Scientist: The target is the DUF1541 domain-containing protein from Piscibacillus halophilus, possibly a single domain of it, and the binder is a nanobody.

Target sequence: MPTYPVGSNAISQADHMGGMMENVEVTIVAAYETTAYATTYTSTNTGITIEEHKWIVQEEFLDVGEGKLEKGTKVHTNAEDMKGMKDTIHNIDFSLSTTVYMVNFNLPNGRKVTNHKWVVEEELESLE

Starting nanobody: EVQLVESGGGLVQAGGSLRLSCVASGITIEPFIIAWYRQPPGNERDWVATIYDDKIAYADSVKGRFTVSRDNAKNTLYLQMNSLEPEDTATYYCWDYFMDIWGQGTLVTVSS

Predicted complex (target, then binder):
């Protein structure tokens, strides 16, 4: 059983999306045990190099096998977790073997975000 | 309510200059990733320039002619457009990467 079951709520302290996920209530949609990576890549729709982007999971990299990727490894992804990520090369910064969560939450303007990938267990807190 | 509002468009002769503004309300512009896009008449929206923290990127077609800057006190992003060409004619939009919101656009027309 994951620490935060599917359908439950938790508080995110993730620093993702320019801080918009800090102290935000999220609903758990899915949970997986895997290796999550922070990576550096250049976004195709902004031209900006994003450093230590959190998180891309092992299963989202192309042709990497089963082994943990070392810092400095360059890997391809077709993942679209964020706009401008598809077909980019990522440089591995560091990793965390943990439970990752897909979550739903609301942005400050009230717009709903559904199926956001990924928040790691270490970034969530219980409501109680 | 979060909004982006562009202004400063207008008619200008080739070789001229314009400065566009993008004013954000309901959210601070720093530390967000904000980009300028443009849509020429009858064409798709093209990326122009992006600012994130103190990183700035430009499309090749505008390098050396356009400059992005920001004024955090006014929550405003600027696009200084110099040496304008008829090919720069477009509606210019600002876009917030994280919020995925667009401004309403400001029309720039560059005449011969």
């Amino acid at each position: 059983m994951p620490t935060y079951p599917v359908g439950s709520n938790a508080i995110s302290q993730a620093d993702h999306m320019g801080g918009m996920m800090e102290n935000v209530e999220v609903t758990i949609v899915a949970a997986y045990e895997t290796t999550a990576y922070a990576t550096t890549y250049t976004s195709t729709n902004t031209g900006i190099t994003i450093e230590e982007h959190k998180w891309i999971v092992q299963e989202e990299f192309l042709d990497v096998g089963e082994g943990k990727l070392e810092k400095g490894t360059k890997v391809h992804t077709n993942a679209e977790d964020m706009k401008g990520m598809k077909d980019t090369i990522h440089n591995i910064d560091f990793s965390l073997s943990t439970t990752v969560y897909m979550v739903n939450f609301n942005l400050p303007n009230g717009r709903k975000v559904t199926n956001h990938k990924w928040v790691v267990e270490e970034e969530l807190e219980s409501l109680e | 309510e979060v909004q982006l509002v562009e202004s400063g468009g207008g008619l200008v002769q080739a070789g001229g200059s314009l400065r566009l503004s993008c004013v954000a309300s309901g959210i601070t512009i720093e530390p967000f990733i904000i980009a300028w896009y443009r849509q020429p008449p009858g064409n798709e929206r093209d990326w122009v320039a992006t600012i994130y923290d103190d990183k700035i990127a430009y499309a090749d077609s505008v390098k050396g002619r356009f400059t992005v800057s920001r004024d955090n006190a006014k929550n405003t992003l600027y696009l200084q457009m110099n040496s304008l060409e008829p090919e720069d004619t477009a509606t210019y939009y600002c876009w917030d990467y994280f919020m995925d919101i667009w401004g309403q656009g400001t029309l720039v027309t560059v005449s011969s």

How does this design sit on the target?

Colleague: It has no reliably predicted position, so its contacts can't be assigned. Every structure and binding outcome here comes from computation, not measurement. Numbering runs sequentially along each chain rather than by an antibody scheme, and mutations are always in the nanobody.

Scientist: What does Asp100Ser do in CDR3, the third binding loop?

Colleague: It ranks worse than the start. Serine replaces a negative charge with a small hydroxyl, but without a dependable pose I can't tie the result to a contact.

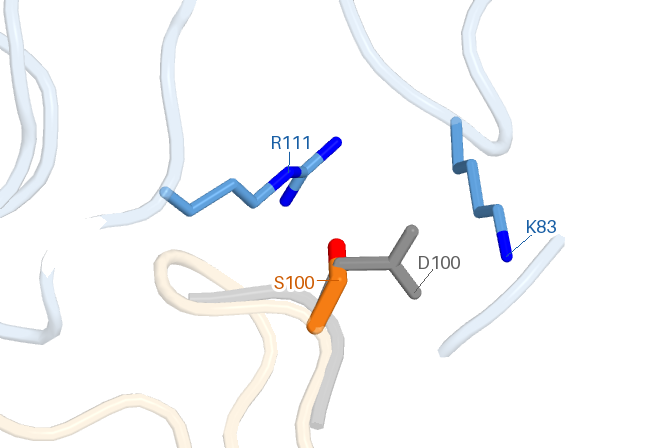
Asp100Ser near target Lys83 and Arg111, with the old side chain gray, the new one orange and target residues blue. In every panel, a dashed line is a polar contact in that particular model; the text counts only contacts that most of the models share.

Scientist: What about Lys55His + Tyr97Thr?

Colleague: Computed binding goes down. CDR2 trades a flexible, positive side chain for a mostly neutral ring, and CDR3 loses an aromatic. Either could be responsible, and the placement remains uncertain.

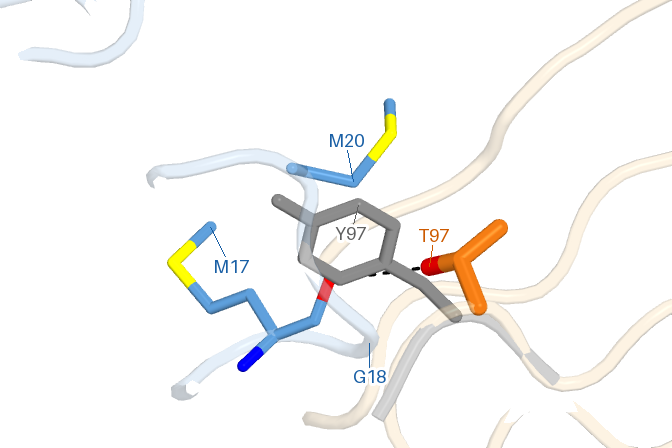
Tyr97Thr with target Met17, Gly18 and Met20, the old binder laid onto the new pose.

Scientist: And Phe32Ser + Ala57Ser + Tyr97Glu, one in each loop?

Colleague: This candidate ranks about the same, so it isn't kept. All three positions become more polar without settling the pose. Their effects could be small or could cancel.

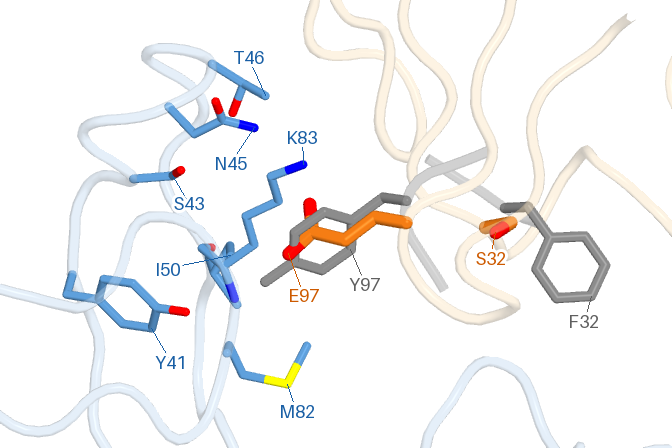
Tyr97Glu and Phe32Ser with target residues including Thr46, Ile50, Met82 and Lys83.

Scientist: How does Ile27Tyr + Ala57Asn fare?

Colleague: It underperforms in silico. CDR1 gains an aromatic ring and CDR2 a polar amide, but the modelled complex is too uncertain to show why that costs anything.

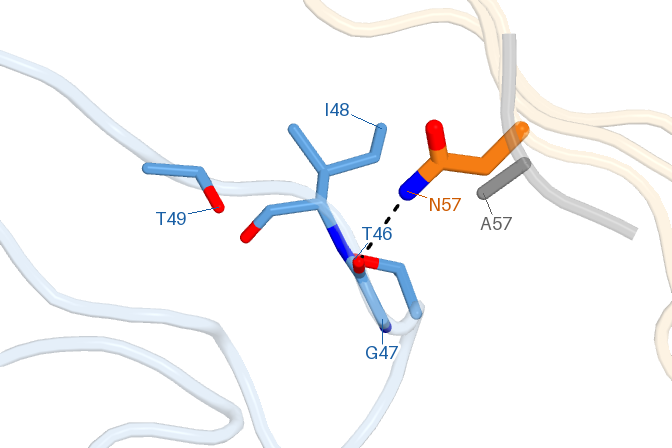
Ala57Asn beside target Thr46, Gly47, Ile48 and Thr49.

Scientist: What happens with Lys55Ile + Asp100Ser + Ile101Arg?

Colleague: Predicted affinity decreases. CDR2 loses a positive charge while CDR3 becomes more positive, still with no clear placement. Asp100Ser is unfavorable alone, so it may contribute here.

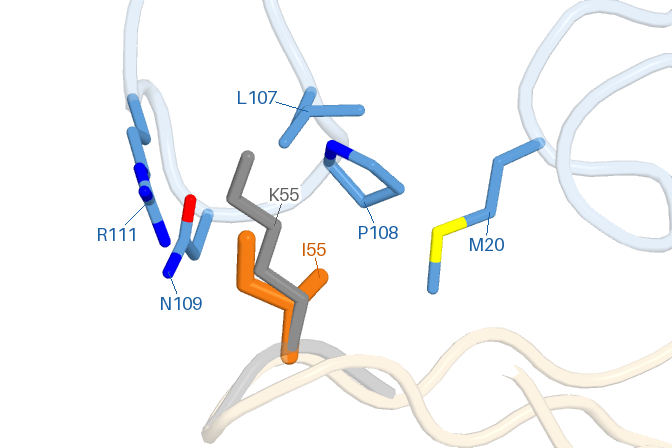
Lys55Ile with target Met20, Leu107, Pro108, Asn109 and Arg111, the old binder superimposed on the new pose.

Scientist: And Phe32Arg + Lys55Gln + Tyr97Trp?

Colleague: That combination is predicted to impair binding. It adds a charge to CDR1, removes one from CDR2 and enlarges a CDR3 ring. There are no trustworthy contacts to explain the result.

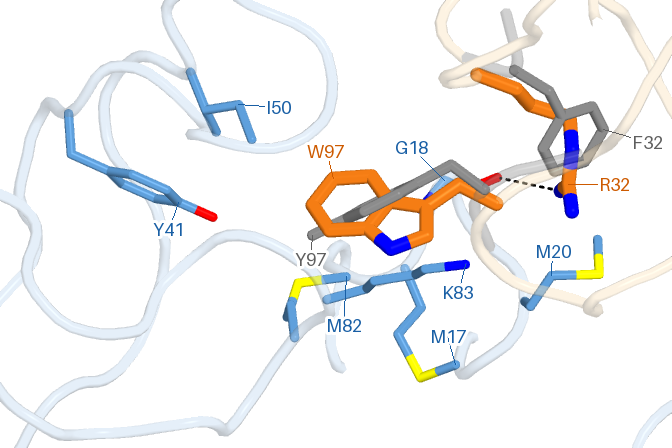
Tyr97Trp and Phe32Arg with target residues including Met17, Met20, Met82 and Lys83.

Scientist: What does Asp100His do alone?

Colleague: It ranks worse, with the pose unresolved. Histidine and serine both remove this position's negative charge and both fall behind, which suggests that the carboxylate is useful.

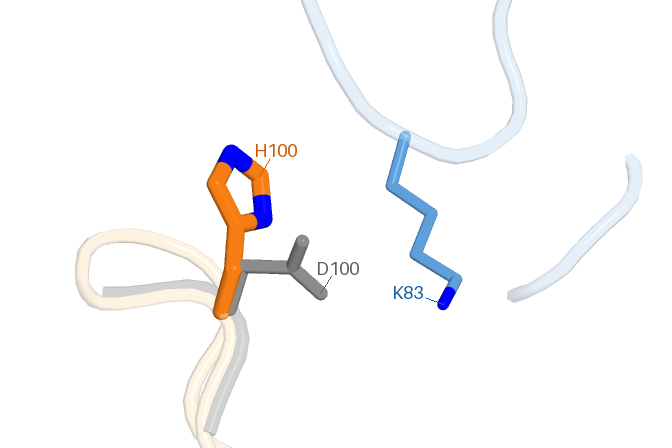
Asp100His near target Lys83, the old binder laid onto the new pose.

Scientist: How about Thr50Tyr + Tyr97Trp + Phe98Trp?

Colleague: Computed binding goes down. Larger aromatics in CDR2 and CDR3 offer more surface to bury, but they also need room. Crowding is only a guess, since the nanobody still has no settled position.

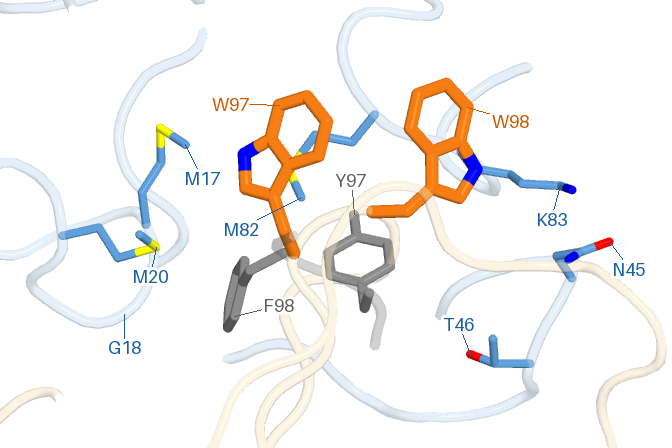
Tyr97Trp and Phe98Trp with target residues including Met17, Met20, Thr46 and Met82.

Scientist: And Tyr97Ala by itself?

Colleague: Predicted affinity decreases. Alanine removes both the ring and its hydroxyl, so tyrosine probably offers something a methyl cannot, though the uncertain pose hides what that is.

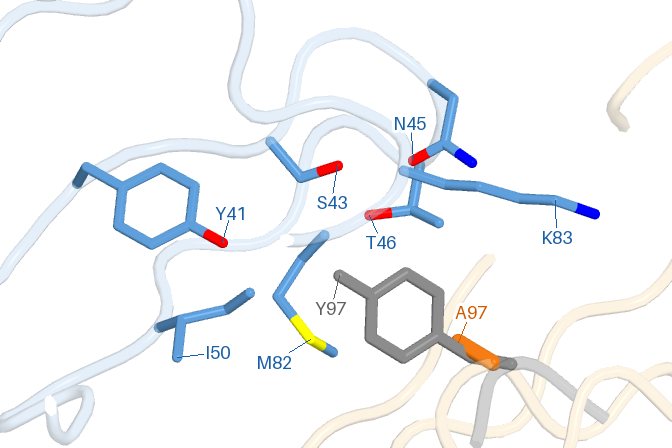
Tyr97Ala with target residues including Tyr41, Thr46, Met82 and Lys83.

Scientist: What about Tyr52Arg in CDR2?

Colleague: It underperforms in silico, leaving the start as the best design so far. A flat ring gives way to a long, charged chain, with no reliable contacts to interpret.

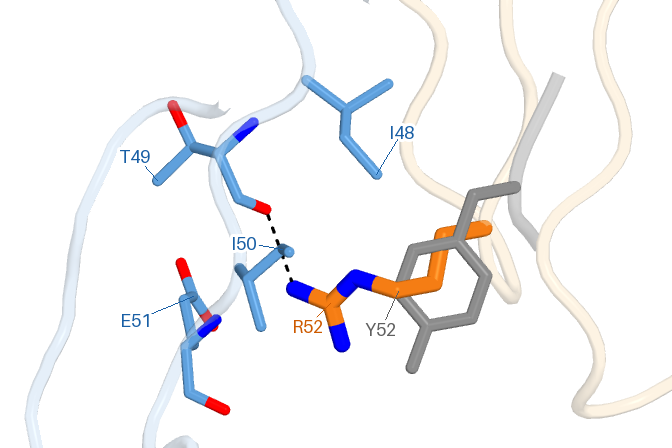
Tyr52Arg beside target Ile48, Thr49, Ile50 and Glu51.

Scientist: And Ile56Glu, in the same loop?

Colleague: It is predicted to improve binding and becomes the best design so far. The nanobody now has a credible pose, yet Glu56 only grazes target Ile48. Swapping a hydrophobic side chain for a charged one might alter how the loop sits, but that faint contact doesn't explain the gain.

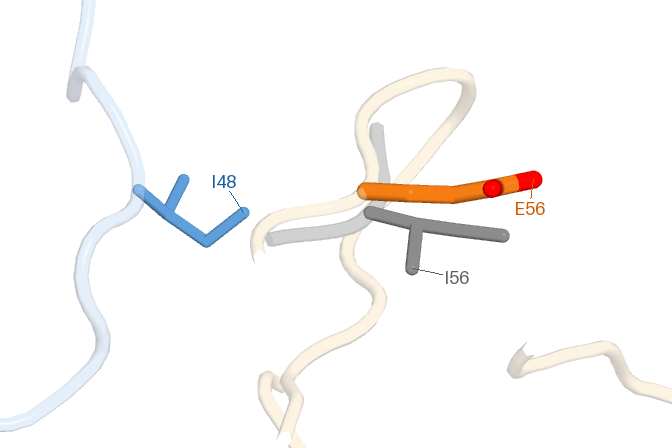
Ile56Glu beside target Ile48.

Scientist: With Glu56 in place, what does Phe32Ser + Phe98Tyr do?

Colleague: It ranks far better, and both mutations are carried forward. In CDR1, Phe32 rests against target Met20, whereas Ser32 has no lasting contact. In CDR3, Tyr98 occupies the same target patch as phenylalanine, made of Met17, Gly18, Met20 and Met82. Flexible, sulfur-containing methionines generally suit an aromatic ring.

Elsewhere, binder Ile33 gains packing against target Ile48 and Ile50, and binder Lys55 against target Glu51, while binder Trp95 loses touch with target Asn45. The smaller residue at 32 may let the loops settle differently, but neither mutation can be credited alone.

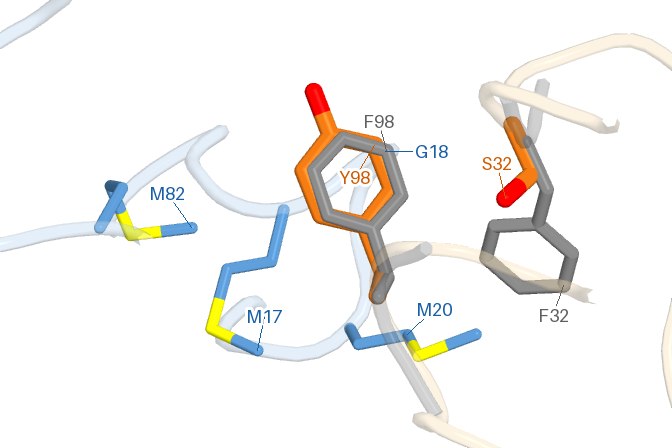
Phe98Tyr and Phe32Ser with target Met17, Gly18, Met20 and Met82.

Scientist: From there, how does Glu56Leu + Met99Leu fare?

Colleague: Computed binding goes down, so the pair is set aside. Position 56 only brushes target Ile48 either way. In CDR3, Met99 lies against target Met20, Leu107, Pro108 and Asn109. The shorter, branched leucine keeps Met20, Leu107 and a hydrogen bond from its own backbone to target Arg111, but loses Pro108 and Asn109.

Binder Ile33 also parts from target Ile48 and Ile50, and binder Lys55 from Ile48. Thinner packing may account for the decline in this setting.

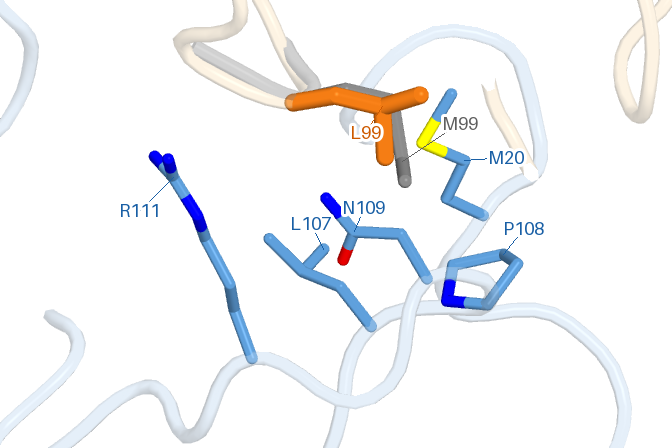
Met99Leu with target Met20, Leu107, Pro108, Asn109 and Arg111.

Scientist: What about Tyr52Arg + Tyr97Lys + Tyr98Gln?

Colleague: Predicted affinity decreases sharply, and the pose changes. Beforehand, binder Tyr52 leans on target Ile48, while binder Tyr97 nestles against target Thr46, Met82 and Lys83 and hydrogen-bonds to the Lys83 backbone. Neither Arg52 nor Lys97 holds a steady contact.

Gln98 leaves the methionine patch and hydrogen-bonds to target Asn109 and Arg111 instead. Flexible polar chains seem unable to replace the broad packing of these rings, although the loss can't be divided among them. The tyrosines stay.

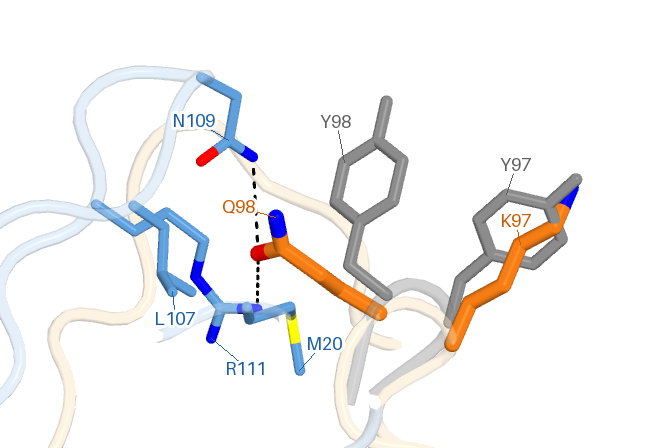
Tyr98Gln and Tyr97Lys with target Met20, Leu107, Asn109 and Arg111, the old binder superimposed on the new pose.

Scientist: And Ile33Met + Glu56Leu + Met99Leu?

Colleague: This candidate outperforms the best design so far in silico, and all three mutations are kept. In CDR1, Ile33 contacts target Thr46, Ile48 and Ile50, while Met33 retains only Thr46. Leu56 just skims Ile48. Leu99 keeps target Met20 and Leu107, but lacks methionine's packing with Pro108 and Asn109 and the backbone bond to Arg111.

Binder Trp47 and Trp95 now meet target Asn45, and binder Lys55 hydrogen-bonds to the backbone of target Thr49. In exchange, binder Pro31, Lys55 and Trp95 lose their packing against target Gly18, Glu51 and Thr46, respectively.

Scientist: Can any one mutation take the credit?

Colleague: The two leucines rank worse without Ile33Met, so it makes the difference in this background. Its unbranched, flexible chain may let neighboring residues seat better, even though it touches less of the target itself.

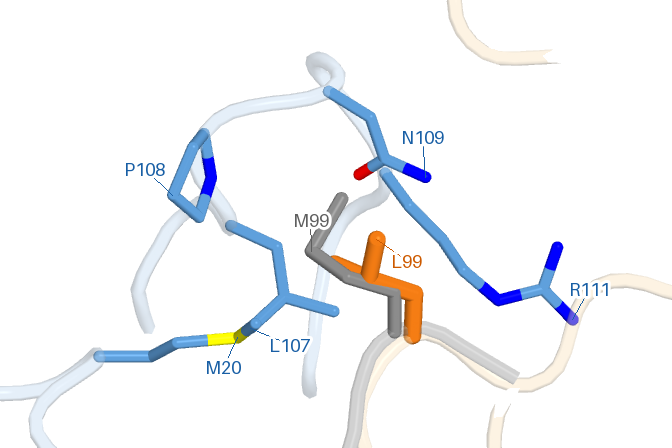
Met99Leu beside target Met20, Leu107, Pro108, Asn109 and Arg111.

Scientist: What does Thr50Leu + Ala57Trp + Tyr97Phe do?

Colleague: It ranks far worse and is dropped, with no dependable pose remaining. In the best design so far, binder Thr50 fits against target Thr46 and Ile48 and hydrogen-bonds to the Thr46 backbone. Binder Ala57 sits against target Gly47, and binder Tyr97 bonds to the backbone of target Lys83.

Leucine and phenylalanine lack the hydroxyls for such bonds, and tryptophan may be too bulky for alanine's place. Each is a plausible cause, but none is isolated.

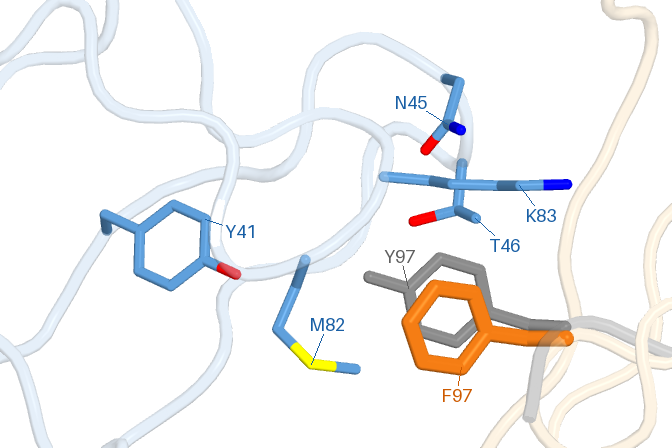
Tyr97Phe with target Tyr41, Asn45, Thr46, Met82 and Lys83, the variant laid onto the earlier design's pose.

Scientist: How about Tyr52Ser + Leu56Ser + Ile101Val?

Colleague: It is predicted to impair binding and isn't kept. Ser52 still contacts target Ile48, position 56 still grazes it, and position 101 stays at the fringe of target Asn109. Binder Met33 even gains contact with Ile48, so the pattern of contacts doesn't explain the decline. Serine may simply cover less of that hydrophobic side chain than tyrosine does.

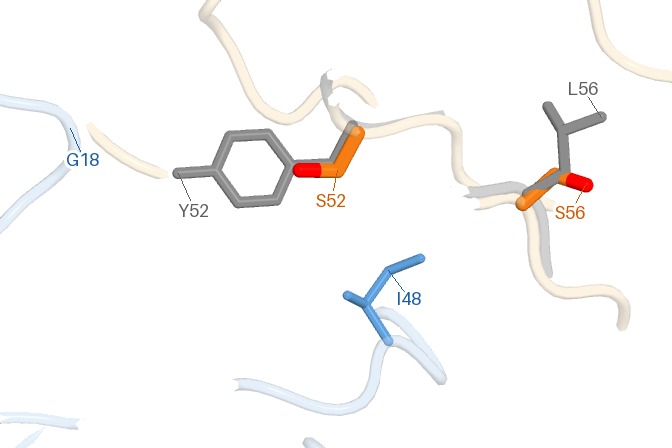
Tyr52Ser and Leu56Ser with target Gly18 and Ile48.

Scientist: And Glu30Ser + Asp53Gly + Asp54Glu?

Colleague: Computed binding goes up, and the set is kept. None of these CDR1 and CDR2 positions steadily touches the target before or after, so direct contacts offer no explanation. Less negative charge, or glycine's backbone freedom, might help indirectly.

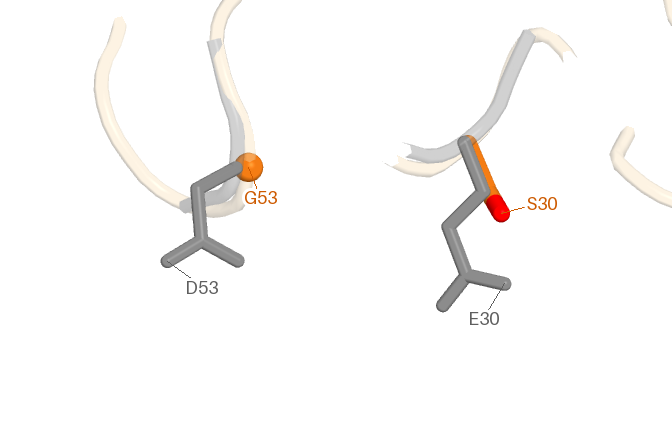
Glu30Ser and Asp53Gly, with no target residue close enough to draw.

Scientist: Which design is best overall?

Colleague: That one, which ranks far better than the start and has a confidently predicted interface. Relative to the start, it carries Glu30Ser + Phe32Ser + Ile33Met + Asp53Gly + Asp54Glu + Ile56Leu + Phe98Tyr + Met99Leu.

Final nanobody: EVQLVESGGGLVQAGGSLRLSCVASGITISPSMIAWYRQPPGNERDWVATIYGEKLAYADSVKGRFTVSRDNAKNTLYLQMNSLEPEDTATYYCWDYYLDIWGQGTLVTVSS

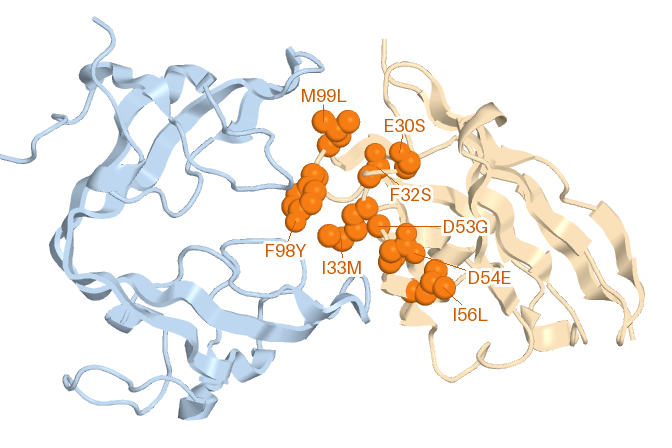
The whole final complex, with the target pale blue, the binder pale orange and side chains that differ from the start as orange spheres.

Scientist: So what does this target want from a binder?

Colleague: The predictions favor an aromatic and hydrophobic CDR3. Binder Tyr97 lies against target Thr46, Met82 and Lys83 and bonds to the Lys83 backbone, while binder Tyr98 covers target Met17, Gly18 and Met82. Binder Leu99 meets target Met20 and Leu107, and its backbone bond to target Arg111 is present again in the final model. Binder Asp100 forms a salt bridge with target Lys83, which fits the preference for an acid there. Binder Val2 and Ile101 flank target Asn109.

Along the target stretch from Asn45 to Thr49, the favored binder combines small residues with rings. CDR2 supplies Thr50 to bond to the Thr46 backbone, Ala57 against Gly47, Tyr52 on Ile48, and Lys55 to bond to the Thr49 backbone. The binder's Tyr37, Trp47 and Trp95 gather around Asn45, and its flexible Met33 rests on Thr46.

The predictions disfavor removing the acid at binder position 100, trading the interface tyrosines together for long polar chains, and adding bulk at 50 and 57 while stripping the hydroxyls at 50 and 97. They favor preserving that core and varying its surroundings, such as positions 30, 32, 53, 54 and 56, though most of that evidence comes from mutations made in groups.